# Mutating a nanobody against a ChrR-like cupin

A histidine, able both to pack against rings and to form hydrogen bonds, lies on a strand beside a run of acidic residues in the target, a ChrR-like cupin domain-containing protein from Pseudomonadota. The binder is a nanobody. All structures and mutational effects described here are computed, not measured.

Target sequence: MTKYVMKNEREFKDDSAVGHAIPRAVLYDGMGFQTSVVRMYKGQDLGMHRHDSWVQVFVLSGRLHCSIEDRECGPGDYYCVEPGDEHREIGLEDNTDILLIKALPNIQYQVEPQPV

Starting nanobody: QVQLVESGGGLVQAGDSLTLSCAASGRTDGLIEMGWFRQHPGKEREFVASIFSRSGIIYYADSVKGRFTISRDDVKNMVYLQMNSLKPEDTAVYYCAAIVLLIVGGRRRFKRYWGQGTQVTVSS

The two are predicted to dock like this:
């Protein structure tokens, strides 16, 4: 059965999955994965974290800084985070919307760099 | 191992300027970010400013934006913090920090290194 969520039907709800309230609109949840739109604001720092399963990101609007390769990502850019890789995202503009696709289950851990 | 050495701290009057310097040495391949944190008496370290090595992207804490400027020496692994319009609230130990990318067991990991800190005291 085809499922639709049109742009004007997105329902953003605060989600604390990363330890911060982040607006998220779930588009699909089933068959071992979730697809959602996540909205970041300028200067929002998600902190160093990792996931125990894969995560894919496609930027829909705005701009973010991905520390994996020290790259700016804007509309049309894509990256994939392998299970266990540490990474950090920082919003560079308000209304930075990303399409986030993640395997389920997918446990996220906040990570601090170890002191020397 | 990376070693970080800060300099430039001291006692100044409110409204004065100071420049802090930090030199990174040792195994600096994989260095992706350098920056500054500060620790007020009885409080946790807080972020002040950082700069990324490849992109040159800069971040500031809101409390210092417009007053502090971070910069780096492109040839040397050095960063500087120019602190203008200093306030008594800026009194803290300032720590240089560096983030290094490591590959551990085939996975990307980040390790943060700290300097010993330099005292900045701003009298009213």
């Amino acid at each position: 059965m085809t499922k639709y969520v049109m742009k004007n039907e997105r329902e953003f709800k605060d989600d604390s999955a990363v330890g911060h309230a982040i607006p998220r609109a779930v588009l699909y949840d089933g068959m071992g994965f979730q697809t959602s739109v996540v909205r970041m604001y300028k200067g929002q720092d998600l902190g160093m974290h990792r996931h125990d399963s894969w995560v894919q990101v496609f930027v829909l609007s705005g701009r973010l800084h991905c520390s994996i390769e020290d790259r700016e990502c804007g509309p049309g850019d894509y990256y994939c985070v392998e299970p266990g890789d540490e990474h950090r995202e920082i919003g560079l503009e308000d209304n930075t919307d990303i399409l986030l696709i993640k395997a389920l289950p997918n446990i996220q851990y906040q990570v601090e760099p170890q002191p020397v | 191992q990376v070693q970080l050495v800060e300099s430039g701290g001291g006692l100044v009057q409110a409204g004065d300027s100071l420049t802090l310097s930090c030199a990174a040495s040792g195994r600096t391949d994989g260095l992706i970010e350098m920056g500054w944190f500060r620790q007020h008496p009885g409080k946790e370290r807080e972020f002040v400013a950082s700069i990324f090595s490849r992109s040159g992207i800069i971040y500031y804490a809101d409390s210092v934006k417009g007053r502090f400027t971070i910069s780096r020496d492109d040839v040397k692994n050095m960063v500087y913090l120019q602190m203008n319009s200093l306030k008594p609230e800026d009194t803290a130990v300032y720590y240089c920090a560096a983030i290094v990318l490591l590959i551990v067991g085939g996975r990307r990991r980040f390790k943060r290194y700290w300097g010993q800190g330099t005292q900045v005291t701003v009298s009213s």

Numbering is sequential along each chain and follows no antibody scheme. The starting design, the first lead, places CDR2 against the target's His65 and Asp70, and CDR3 near its Asp85 and Glu86. All mutations are in the binder.

## Glu33→His + Ile57→Glu + Tyr59→Phe

Should these mutations be adopted, the target is predicted to be held far more weakly, and no reliable pose emerges. In the lead, CDR1's Glu33 forms a salt bridge with target Arg88, while CDR2's Ile57 touches target Glu72 and Tyr59 hydrogen-bonds to target His65. Losing the acid, placing a new one beside Glu72 and removing the hydroxyl could each contribute.

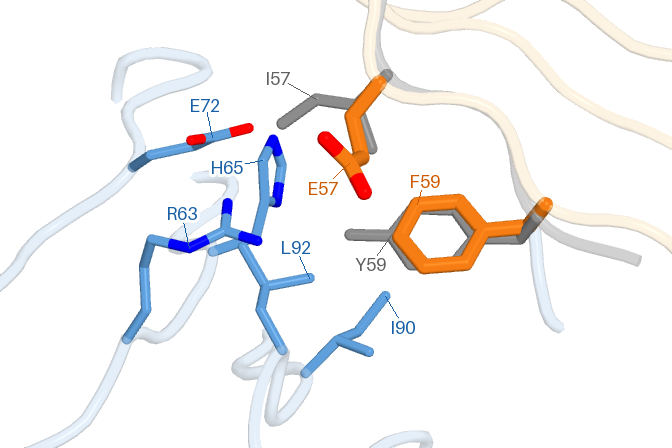
Tyr59→Phe and Ile57→Glu near target His65, Glu72 and Ile90, with old side chains gray, new ones orange and target residues blue. Each close-up shows one of several predicted models, with close polar atoms joined by dashes; the text counts only contacts that most of the models share.

## Ile32→Leu + Ser55→Thr

This pair is expected to weaken binding greatly, leaving no dependable pose. Ile32 in CDR1 only grazes target Ser67, and Ser55 in CDR2 hydrogen-bonds to target Asp70. Both changes are conservative, and the contacts do not explain the loss.

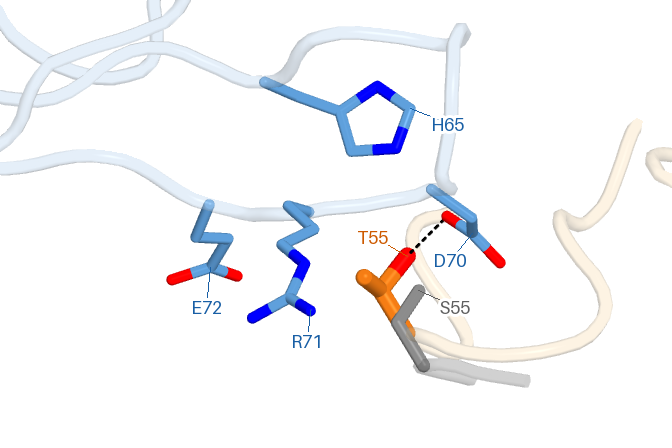
Ser55→Thr near target His65, Asp70 and Glu72.

## Phe52→Leu + Ile57→Asn + Tyr59→Phe

The modeled complex suggests that these CDR2 mutations loosen binding relative to the current lead. Leu52 keeps contact with target His65 but loses Asp70, and Asn57 gives up Ile57's packing on His65 and Glu72. Phe59 loses the hydrogen bond to His65, retaining only target Ile90. The thinner cover over the histidine probably matters.

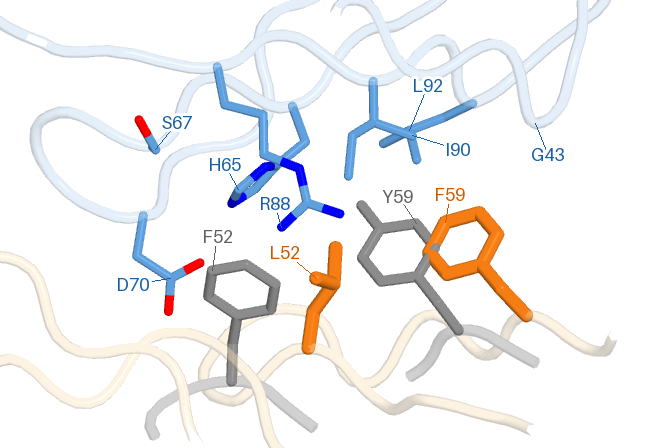
Tyr59→Phe and Phe52→Leu near target His65, Asp70 and Ile90.

## Ile32→Leu + Ile57→Val + Ile99→Lys

If this mutant is tested, it is predicted to come out ahead of the current lead, which it replaces. Leu32 lies against target Glu69 and Asp70, Val57 preserves contact with target His65 and Glu72, and CDR3 position 99 makes no stable contact before or after. The pose shifts, bringing framework Phe37 onto target Pro113 and breaking Glu33's salt bridge. The added packing may outweigh that loss.

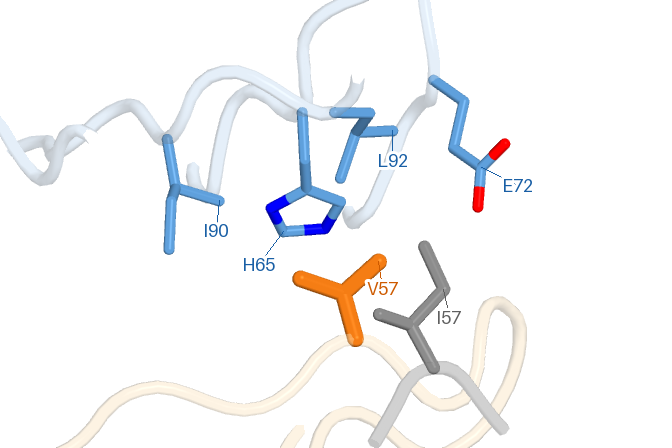
Ile57→Val near target His65 and Glu72.

## Tyr59→Asn + Phe110→Val + Arg112→Ser

With these mutations in place, predicted binding falls sharply and the pose becomes uncertain. The lead's Tyr59 spans target Asp45, His65, Arg88, Glu89 and Ile90, a surface asparagine is probably too small to cover. In CDR3, Phe110's light touch on target Ile68 is also at stake, as is Arg112's salt bridge with target Glu86.

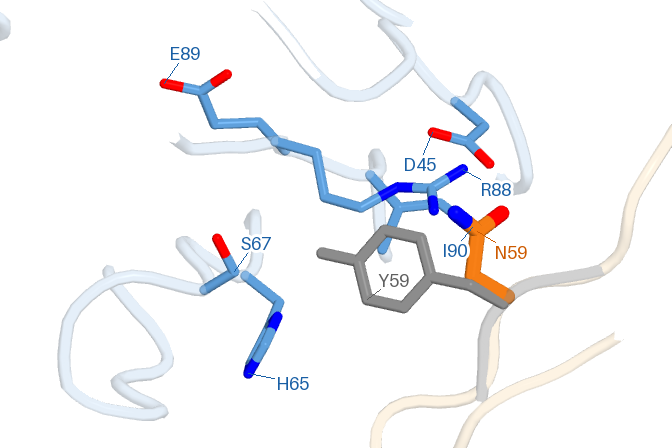
Tyr59→Asn, laid onto the earlier pose, near target His65, Arg88 and Ile90.

## Leu31→Ile + Phe52→Gln + Val104→Ile

In this mutant, the modeled association is far weaker than in the current lead, with no credible pose. Neither Leu31 in CDR1 nor Val104 in CDR3 steadily touches the target. Suspicion therefore falls on Gln52, a flexible polar substitute for the ring resting on target His65, Ser67 and Asp70.

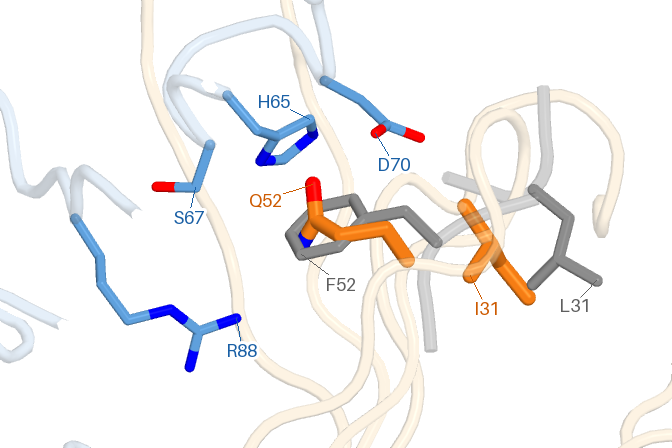
Phe52→Gln and Leu31→Ile, with target His65, Ser67 and Asp70.

## Phe52→Ser + Ser53→Leu + Ile58→Thr

Should this CDR2 set be adopted, the predicted hold on the target is much weaker, and no pose is trustworthy. Ser53 and Ile58 merely brush target Asp70 and Ile90, respectively. Removing the ring at 52 is the likelier cause, although Leu53 could also crowd the aspartate.

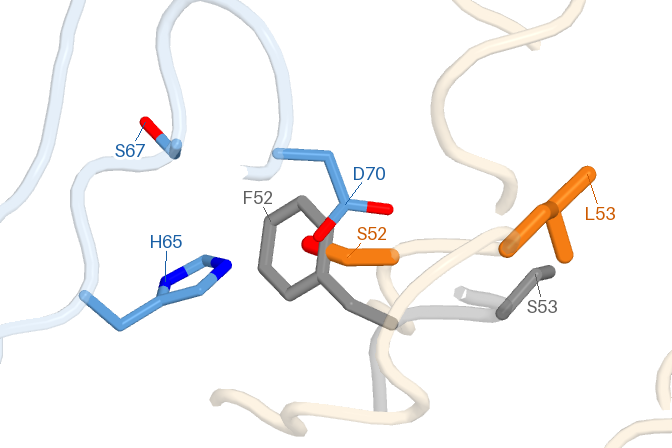
Phe52→Ser and Ser53→Leu near target His65, Ser67 and Asp70.

## Phe110→Tyr + Arg112→His

These CDR3 mutations are expected to improve binding, and the mutant becomes the current lead. Where Phe110 only grazed target Ile68, Tyr110 hydrogen-bonds to its backbone, plausibly through the added hydroxyl. His112 gives up the salt bridge with target Glu86, which therefore appears dispensable.

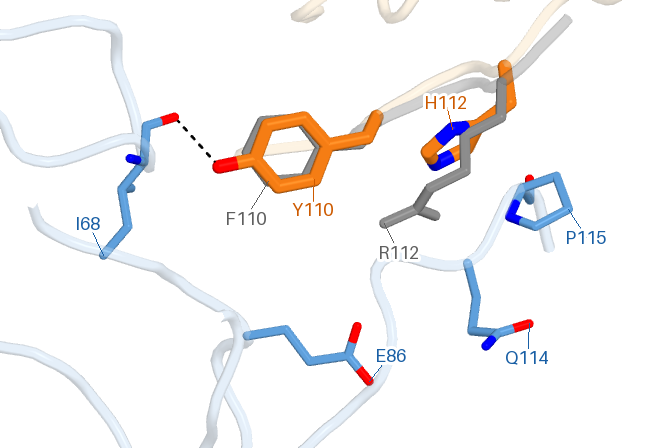
Arg112→His and Phe110→Tyr near target Ile68 and Glu86.

## Glu33→Ser + Ser55→Thr

The modeled complex suggests that this pair leaves binding about unchanged, so the lead stands. Ser33 reaches the backbone of target Val116, where Glu33 had no lasting partner. Thr55 keeps serine's bonds to target Asp70 and adds one to His65, but binder Arg54 loses its bond to the target's Glu69 backbone. Gains and losses may cancel.

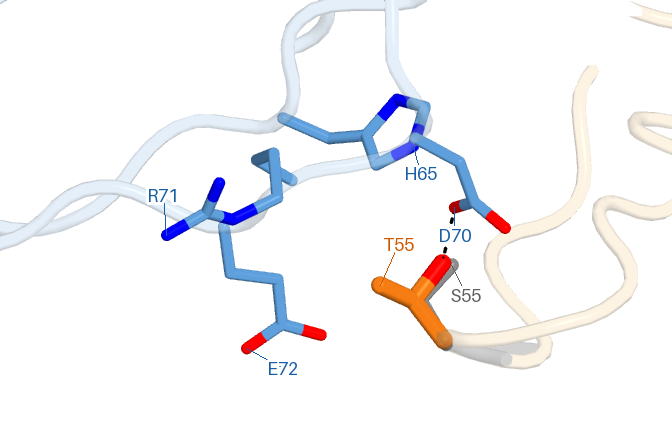
Ser55→Thr beside target His65, Asp70, Arg71 and Glu72.

## Tyr59→Lys + Leu101→Ile + Tyr110→Trp

If tested, this mutant is expected to fall far behind the current lead, and it has no reliable pose. Lys59 replaces a broad ring with a positive charge near target Arg88. In CDR3, Trp110 lacks the hydroxyl that probably bonds to target Ile68, and Ile101 may disturb packing on target Glu69.

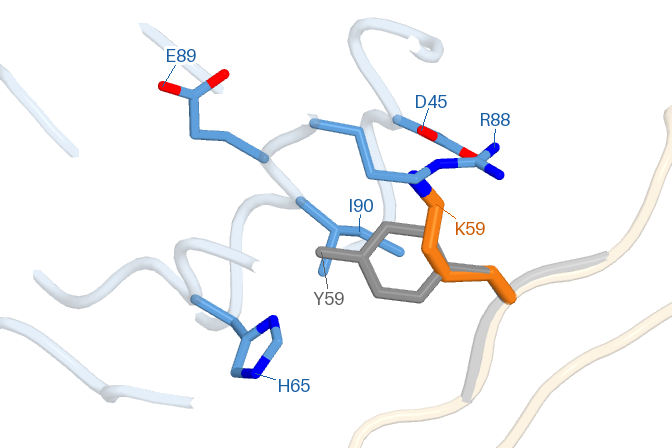
Tyr59→Lys, laid onto the earlier pose, near target His65 and Arg88.

## Phe52→Gly + Val57→Ile

With this pair in place, predicted binding drops steeply and no clear pose remains. Isoleucine at 57 fitted against target His65 and Glu72 in the starting design. That points to Gly52, which removes the side chain covering target His65, Ser67 and Asp70.

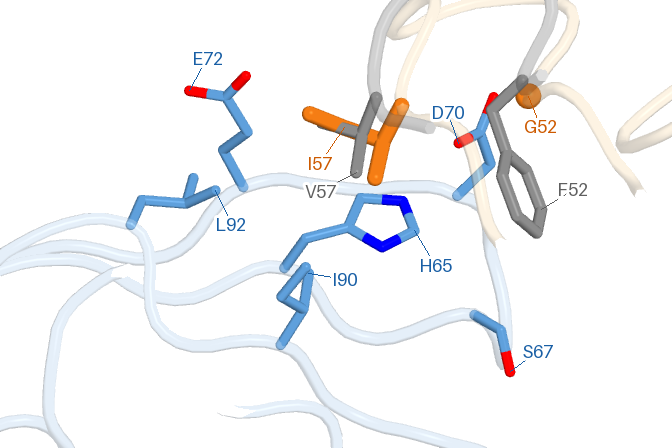
Val57→Ile and Phe52→Gly near target His65, Asp70 and Glu72.

## Ser53→His + Arg54→Ser + Ile58→Glu

In this CDR2 mutant, computed binding is about as strong as in the current lead, which is retained. Positions 53 and 58 remain marginal contacts. Ser54 loses the bond to the target's Glu69 backbone but avoids the like charge of target Arg71, and binder Ser55 gains a bond to target His65. The main-chain bond from 54 to target Asp70 survives, as it requires no particular side chain.

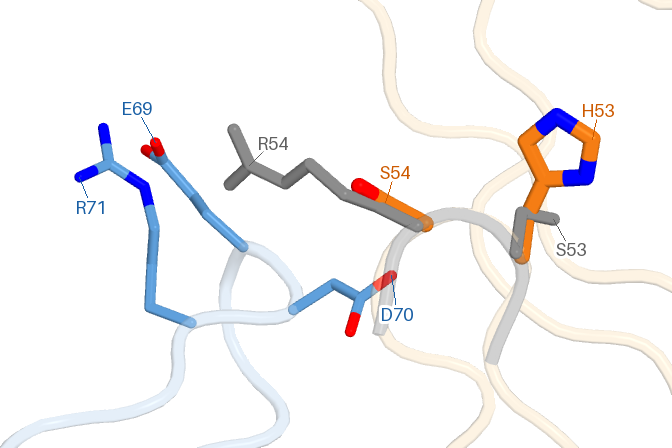
Arg54→Ser and Ser53→His near target Glu69, Asp70 and Arg71.

## Asp29→Ser + Ser55→Thr

Should this pair be adopted, the target is predicted to be held about equally tightly, so it is not carried forward. CDR1 position 29 has no steady partner in either form. Thr55 again gains target His65 while binder Arg54 loses target Glu69, suggesting the same even trade.

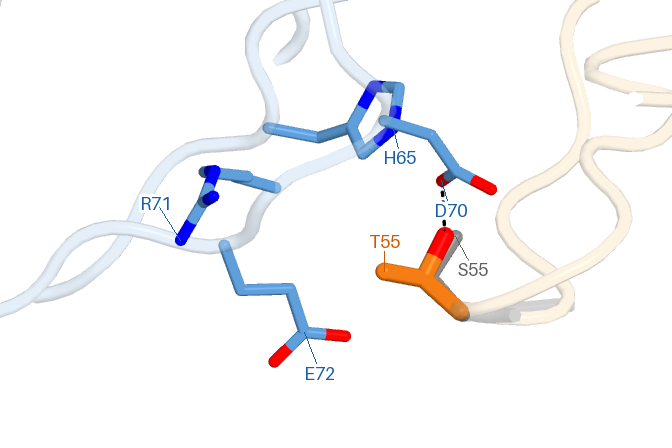
Ser55→Thr with target His65, Asp70 and Arg71.

## Leu32→Pro + Leu101→Asn + Arg108→Tyr

These mutations are expected to weaken binding. Pro32 and Asn101 both lose the leucines' packing on target Glu69. In CDR3, Tyr108 trades salt bridges with target Glu69 and Asp85 for hydrogen bonds, and Tyr110 loses its bond to target Ile68. New contacts elsewhere, including binder Arg107's salt bridge with target Glu82, apparently fail to compensate.

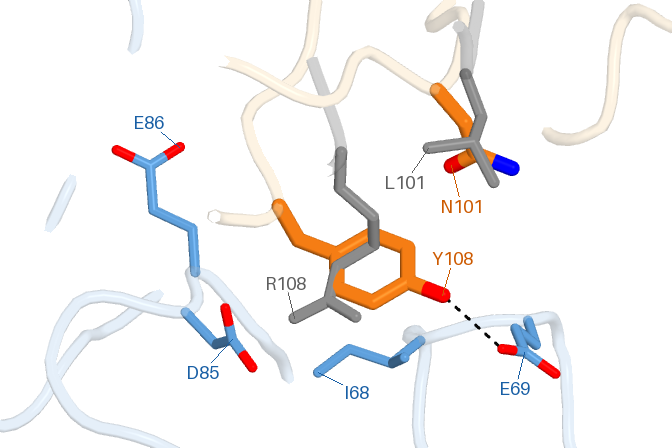
Arg108→Tyr and Leu101→Asn near target Glu69 and Asp85, with the old binder laid onto the new pose.

## Leu32→Asn + Phe52→Leu + Val57→Leu

The modeled complex suggests that this set loosens binding greatly, leaving the pose unresolved. All three original residues lie against the target's His65–Glu72 stretch. An earlier Leu52 mutant kept a pose, so polar Asn32 or bulkier Leu57 may compound the loss of the ring.

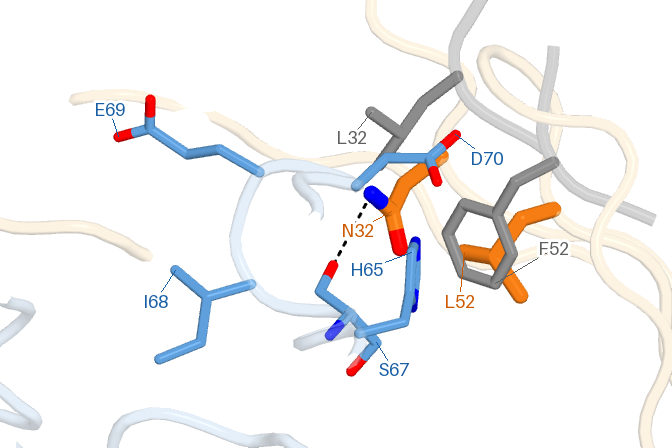
Phe52→Leu and Leu32→Asn near target His65, Glu69 and Asp70.

## Gly35→Ala + Ser55→Thr + Lys111→Tyr

If tested, this mutant is predicted to surpass the current lead, and it takes over that role. Ala35 in CDR1 makes no steady contact, Thr55 adds its bond to target His65, and CDR3's Tyr111 settles on target Pro113, which lysine did not engage. The pose shifts: framework Glu44 and Arg45 reach target Gln114, while Arg108 loses its salt bridges. Thr55 brought no net gain earlier, so the ring on proline may contribute, although no mutant isolates it.

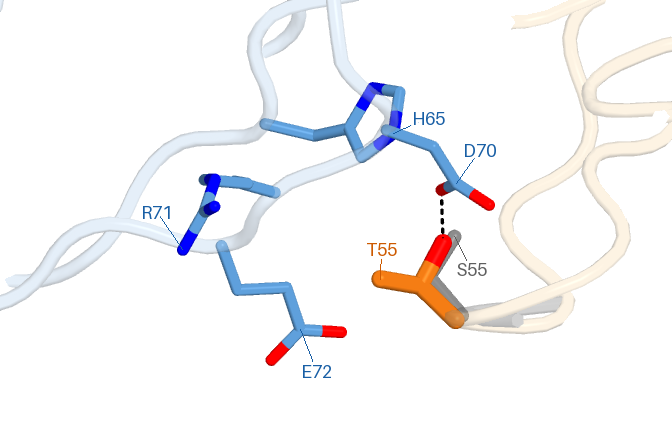
Ser55→Thr among target His65, Asp70, Arg71 and Glu72.

## Phe52→Gly + Tyr59→Lys + Gly106→Ser

With these mutations in place, predicted binding falls far below the current lead's, without a dependable pose. Gly106 in CDR3 only skims target Asp85. The probable cause is the removal of both CDR2 rings from target His65.

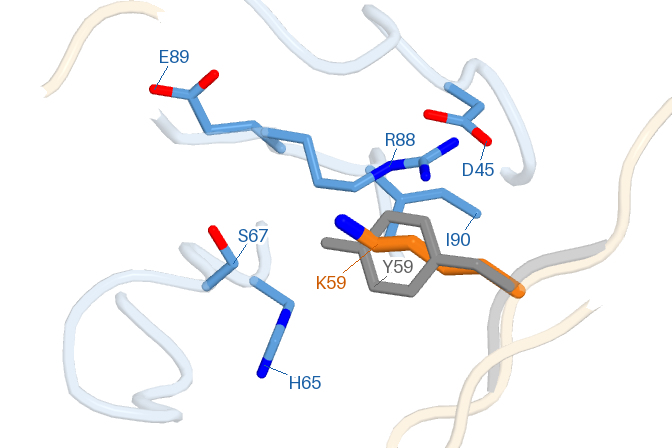
Tyr59→Lys, laid onto the earlier pose, near target His65, Arg88 and Ile90.

## The resulting design

The best design carries Ile32→Leu + Gly35→Ala + Ser55→Thr + Ile57→Val + Ile99→Lys + Phe110→Tyr + Lys111→Tyr + Arg112→His. It has a confidently modeled interface and is predicted to bind far better than the start.

Final nanobody: QVQLVESGGGLVQAGDSLTLSCAASGRTDGLLEMAWFRQHPGKEREFVASIFSRTGVIYYADSVKGRFTISRDDVKNMVYLQMNSLKPEDTAVYYCAAKVLLIVGGRRRYYHYWGQGTQVTVSS

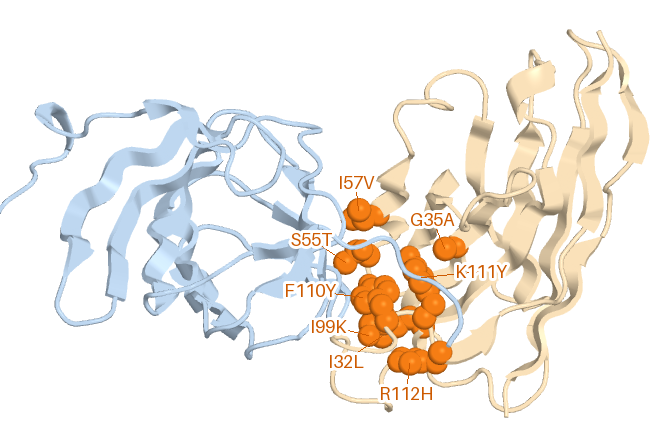
The final complex, with the target pale blue, the binder pale orange and side chains that differ from the start as orange spheres.

## What the target wants from a binder

The predictions favor aromatic cover over target His65, supplied by binder Phe52 and Tyr59, the latter also forming a hydrogen bond. Every mutant replacing either fares worse, although each carries other mutations too. Alongside them, the favored designs have a small hydroxyl side chain at binder position 55 for target Asp70, a compact hydrophobic one at 57, and leucine at 32 against target Glu69 and Asp70.

In CDR3, the predictions favor Tyr110, which in the final design bonds to target Ser67 and rests on Met48 and Glu86. Binder Tyr111 joins framework Phe37 and Trp114 on target Pro113.

Binder positions 29, 53, 54 and 58 appear tolerant, and the salt bridges from 33, 108 and 112 are each lost in a step that improves predicted binding. The changes to avoid are those that shrink or charge the rings at 52 and 59, or strip nonpolar packing from the target's His65–Glu72 stretch.